Nanobody design against a Sphingobacterium HPt domain-containing protein

The target was an HPt domain-containing protein from Sphingobacterium, possibly a single domain of it: MPYKIINPDIIKKSMMGNPSLVKQFVEMYLEQSPIDFQALLSGMNNGDKKVIRDSAHHIKPTMQYIGASTLSTAFQELENMGRDELEMDIINTKFQELKLNFELMLEELRSFIIENDKDIK

The starting nanobody, numbered sequentially rather than by an antibody scheme, was: QVQLQESGGGLVQPGGSLRLSCAASGFTIEHGLFYWVRQAPEKGLEWVSTISPKRGTTYYKDSVKGRFTVSRDNAKNTLYLQMNSLKPEDAAQYYCAAFPSSFGRLRQYRGQGTQVTVSS

All structures and binding effects below are a structure prediction model's estimates, presumably reasonable but not measured.

The first candidate combined T50->Q in the binder's CDR2 with Q108->M in CDR3. T50 had only grazed target L21 and Q24, and the backbone of Q108 had hydrogen-bonded to target Y65. Predicted binding was essentially unchanged, so the starting design remained the current lead. Q50 hydrogen-bonded to target S20 and rested on L21, while binder L106 gained contact with target Q32, but these additions brought no evident benefit. M108 kept the backbone bond, which needs no particular side chain.

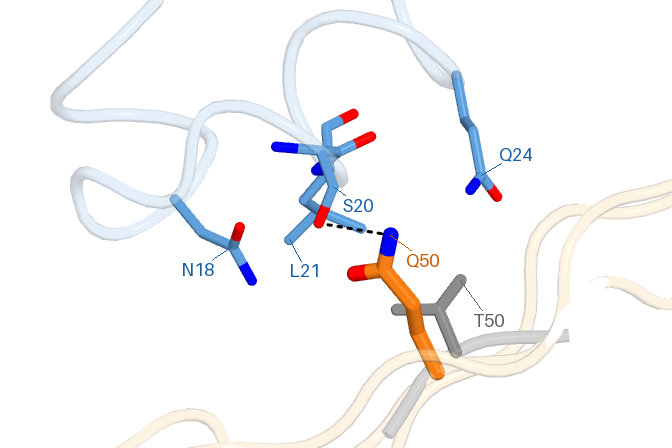
T50->Q beside target N18, S20, L21 and Q24, with the old side chain gray, the new one orange and target residues blue. Only one of the repeated predictions is pictured each time, with dashes for its possible hydrogen bonds; only those that persist from model to model count as bonds in the text.

Next came G32->A in CDR1 and F103->E in CDR3. Binder G32 had no consistent target contact, and F103 brushed target Q32 and H58. The pair made little difference to predicted binding and was dropped. The variant could not be placed reliably on the target, leaving no contacts to interpret.

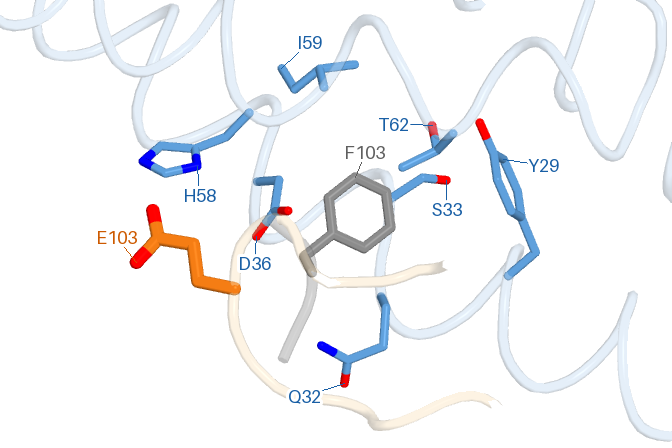
F103->E, overlaid on the earlier pose, near target Y29, Q32, D36 and H58.

The third candidate paired S52->D in CDR2 with R105->F in CDR3. S52 had lightly touched target Q24, while R105 had no regular partner. These edits were predicted to strengthen binding, and both entered the current lead. D52 settled against target Q24, F105 skimmed target Q32, and binder R55 formed a salt bridge with target E27. The aspartate may have organized CDR2 for that bridge, although this candidate did not separate the two edits.

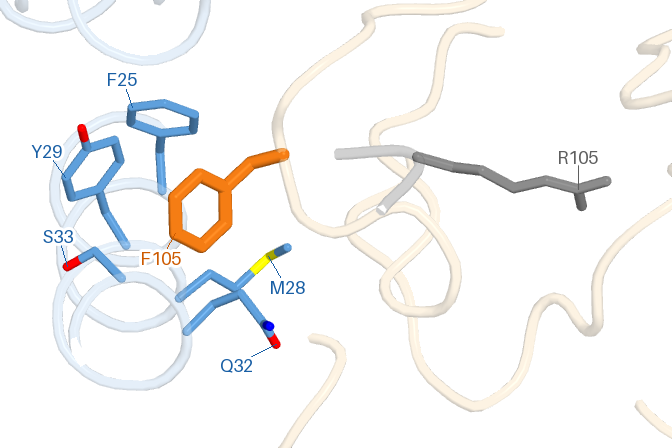
R105->F near target F25, M28, Y29 and Q32, with the old binder overlaid on the new pose.

S101->V changed a CDR3 residue that had made no lasting contact with the target. Computed binding stayed about level, and serine was retained. The valine lay against target M28 and Q32, and binder Q108 picked up its backbone bond to target Y65 again. The contacts do not explain why this brought no gain.

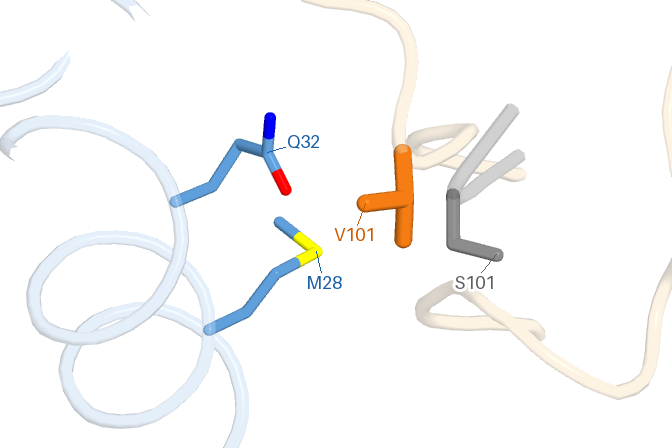
S101->V beside target M28 and Q32.

D52->N replaced the binder aspartate resting on target Q24 with its neutral amide counterpart. This was predicted to weaken binding, so D52 stayed. N52 only grazed Q24, and the salt bridge from binder R55 to target E27 disappeared, despite gains for binder Y59 at target Q24 and binder Q108 at target Y65. Since the two side chains are similar in shape, the negative charge probably mattered, perhaps by positioning R55.

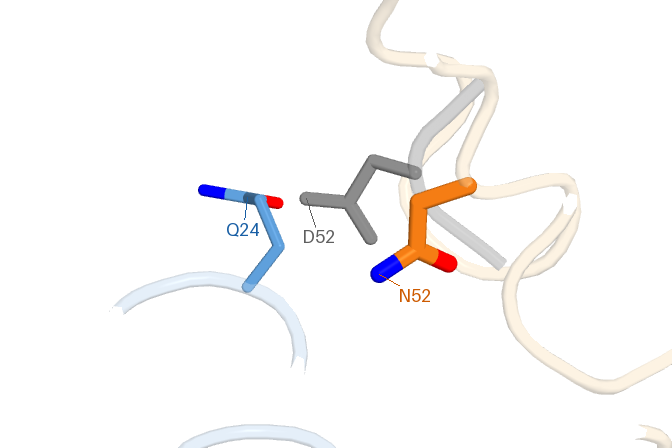
D52->N beside target Q24, with the old binder overlaid on the new pose.

The sixth candidate carried H31->T in CDR1 and P53->R in CDR2. H31 had no steady partner, and P53 just reached target Q24. Predicted binding strengthened, and the current lead took on both edits. T31 still made no regular contact, but R53 hydrogen-bonded through its backbone to target Q24, lay along M28 and formed a salt bridge with E31. Arginine plausibly suited this helix because its long stem could cover methionine while its charged tip met glutamate. A contribution from T31 could not be excluded.

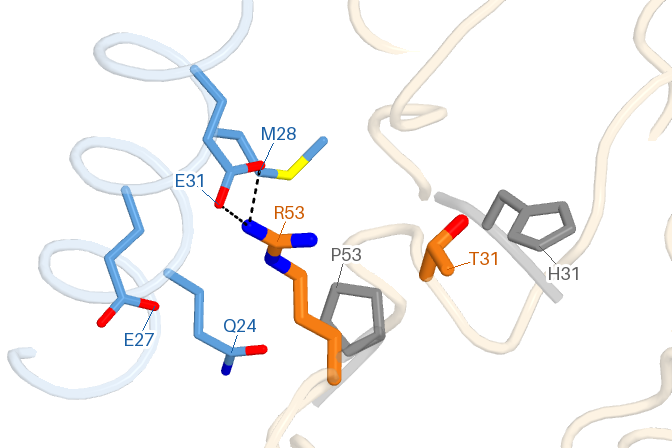
P53->R and H31->T, with target Q24, E27, M28 and E31.

In CDR3, L106->I altered a leucine nestled among target F25, M28, Y29 and Q32. The swap was predicted to be roughly neutral and was not kept. I106 traded target M28 for T62. Elsewhere, binder D62 formed a salt bridge with target K121, and target M28 gained binder S101 as a neighbor while losing binder L33. The patch appeared to accept either hydrophobic isomer.

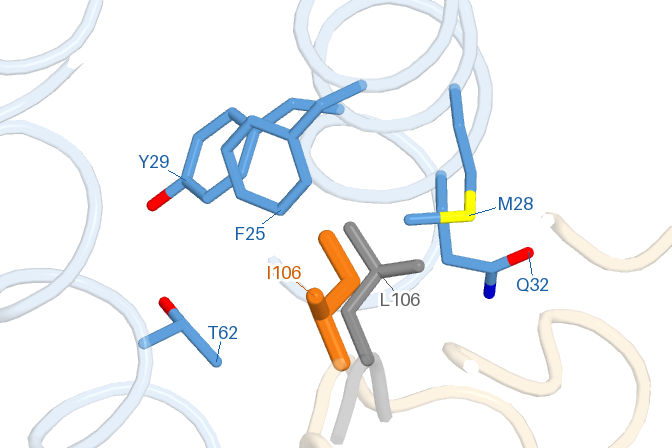
L106->I among target F25, M28, Y29, Q32 and T62.

The eighth candidate combined D52->N with R55->T in CDR2. D52 had rested on target Q24, while R55 had bridged to target E27 and sat near the like charge of target K23. Modelled binding weakened, and neither edit was adopted. N52 still met Q24, but T55 had no stable target contact. Losing the bridge probably outweighed any relief from repulsion, though D52->N had been unfavorable alone, so the share due to T55 was uncertain.

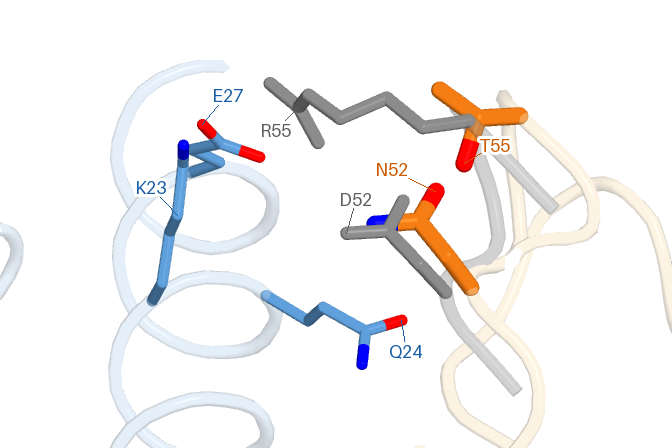
D52->N and R55->T near target K23, Q24 and E27.

F99->A and F105->V then changed two CDR3 aromatics together. F99 had sat against target M15, F25, M28 and Y65, while F105 had leaned on target H58 and bonded to it through its backbone. The pair was predicted to weaken binding greatly and was discarded. No reliable pose emerged. Smaller side chains would presumably leave the hydrophobic surface poorly covered, but the loss could not be assigned to either edit alone.

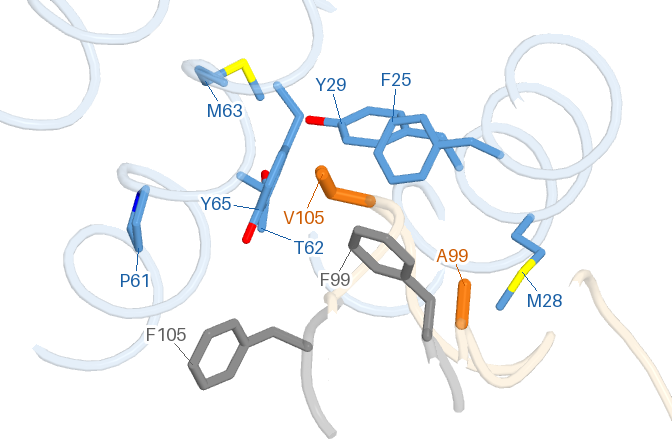
F99->A and F105->V, overlaid on the earlier pose, near target F25, M28, Y29, T62 and Y65.

The tenth candidate made the single edit F34->M in CDR1, at a position without consistent target contact. It was predicted to strengthen binding and became the current lead. M34 did not engage the target either, while binder L33 lost contact with target M28 and binder L106 with target Q32. The contacts do not account for the gain, and altered packing within the nanobody is only a possibility.

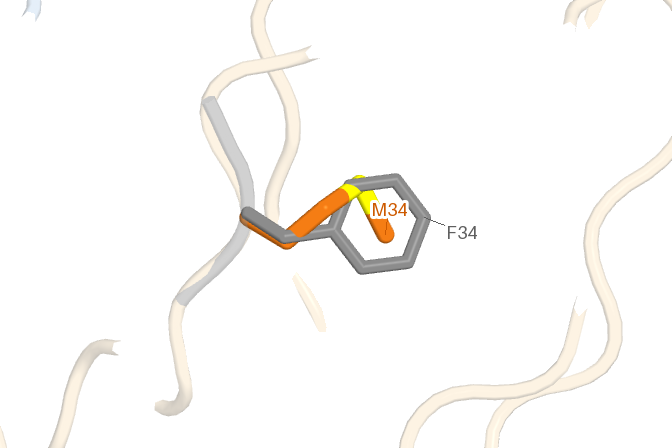
F34->M, with no target residue close enough to be drawn.

I51->L in CDR2 arrived with F99->S in CDR3. I51 had brushed target Q24, and F99 had covered target M15, F25, M28 and Y65. Predicted binding weakened sharply, leaving the current lead in place. The variant had no dependable pose. Both candidates that removed the F99 ring fared this way, which suggested that it anchored the interface, although each included another edit.

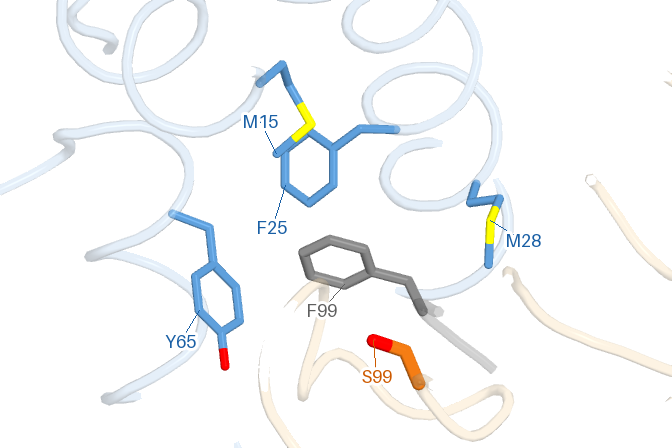
F99->S with target M15, F25, M28 and Y65.

The twelfth candidate joined R53->S to S101->D. Binder R53 had engaged target Q24, M28 and E31, and binder S101 had skimmed M28. Together the edits were predicted to weaken binding, and they were set aside. S53 kept only a faint touch on Q24, while D101 pressed against M28 and brought its negative charge near E31. The lost salt bridge and the new repulsion could both have contributed.

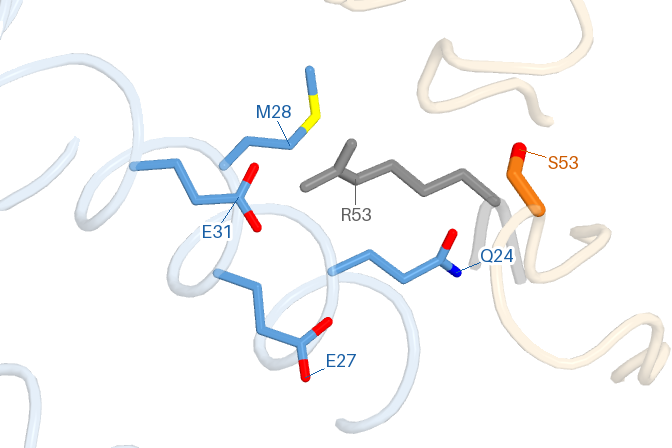
R53->S beside target Q24, E27, M28 and E31.

R53->T changed that same binder arginine alone, with its backbone bond to target Q24, contact with M28 and bridge to E31. The prediction was much weaker binding, so R53 remained. T53 had no steady partner and the pose shifted, separating binder L33, W47 and T50 from target F25, M16 and L21, respectively. This isolated edit suggested that arginine helped hold the whole nanobody in position.

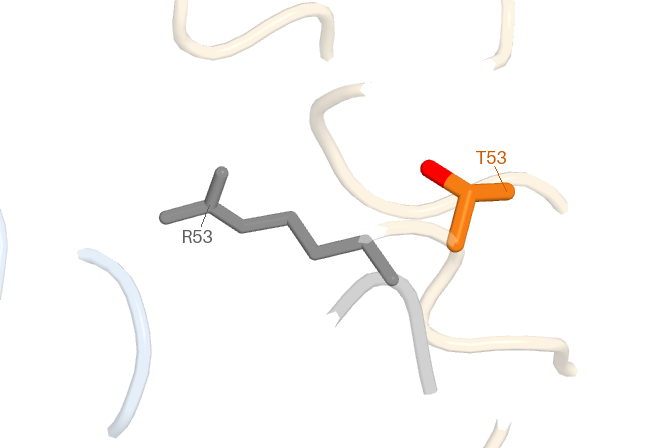
R53->T, with the old binder overlaid on the new pose and no target residue close enough to be drawn.

T50->E put an acid where the binder's threonine had rested on target L21. Expected binding hardly moved, and the edit was not carried forward. E50 hydrogen-bonded to target N18, S20, Q24 and the backbone of L21, and lay against S20 and L21. As with glutamine earlier, the added bonds may only have repaid the cost of taking a polar group out of water.

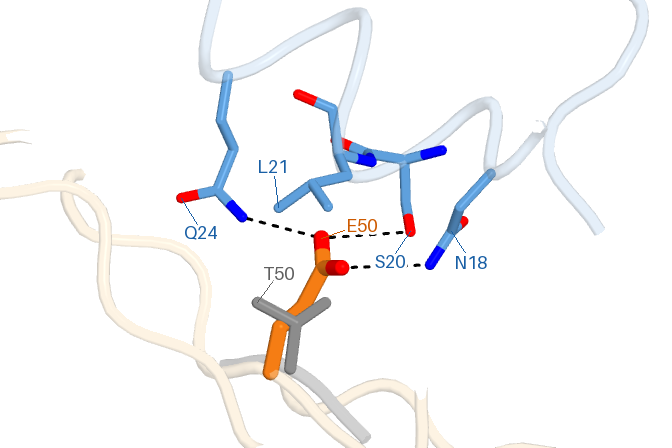
T50->E among target N18, S20, L21 and Q24.

Another candidate combined R53->H with Q108->F. Binder R53 had spanned target Q24, M28 and E31, and the backbone of binder Q108 had bonded to target Y65. These edits were predicted to weaken binding severely and were rejected. H53 retained the Q24 and M28 contacts but lacked the salt bridge, while F108 lay against Y65 without the hydrogen bond. Binder F99, F105 and L106 lost target M15, H58 and F25, respectively, although L106 gained target Q32 and T62. Missing positive charge fitted all the replacements of R53, but F108 may also have disturbed CDR3.

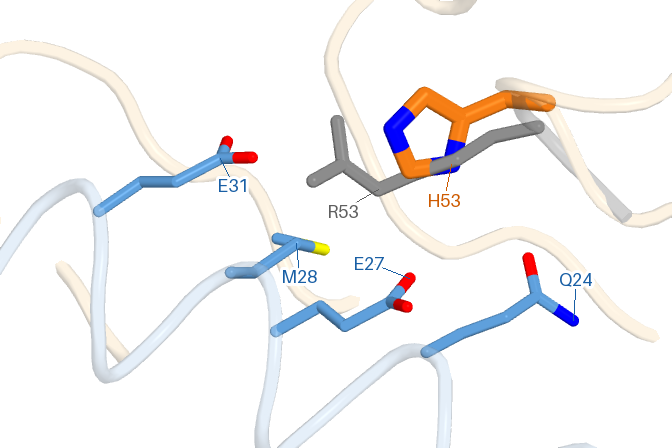
R53->H beside target Q24, E27, M28 and E31.

The best design overall carried H31->T, F34->M, S52->D, P53->R and R105->F. It had a confidently modelled interface and was predicted to bind far more strongly than the start. Its sequence was: QVQLQESGGGLVQPGGSLRLSCAASGFTIETGLMYWVRQAPEKGLEWVSTIDRKRGTTYYKDSVKGRFTVSRDNAKNTLYLQMNSLKPEDAAQYYCAAFPSSFGFLRQYRGQGTQVTVSS

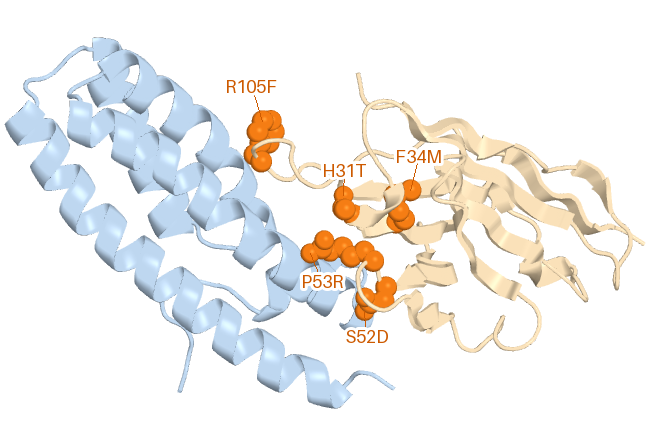
The final complex, with the target pale blue, the binder pale orange and side chains that differ from the start shown as orange spheres.

The predictions favored a binder with a charged CDR2 facing the target helix that bears Q24, E27 and E31. Arginine at binder position 53 had the clearest support, reaching target E31 alongside binder K54. Aspartate was preferred to asparagine at 52, apparently helping binder R55 meet target E27. In CDR3, the predictions favored an aromatic F99 over target M15, F25, M28 and Y65, with leucine or isoleucine at binder position 106. Binder F105 against target H58 and the backbone bond from binder Q108 to target Y65 belonged to the best design, but neither position was edited alone. Methionine was preferred to phenylalanine at binder position 34 without directly engaging the target.

Binder L33, Y35, V37, L45 and W47 covered the surface around target M16, L21 and F25, and their importance went untested. The predictions argued against shrinking binder F99, removing the charges at binder positions 52 and 53, and, less certainly, replacing R55 or placing an acid near target E31. Extra hydrogen bonds at binder position 50 and a valine at 101 offered no clear predicted benefit.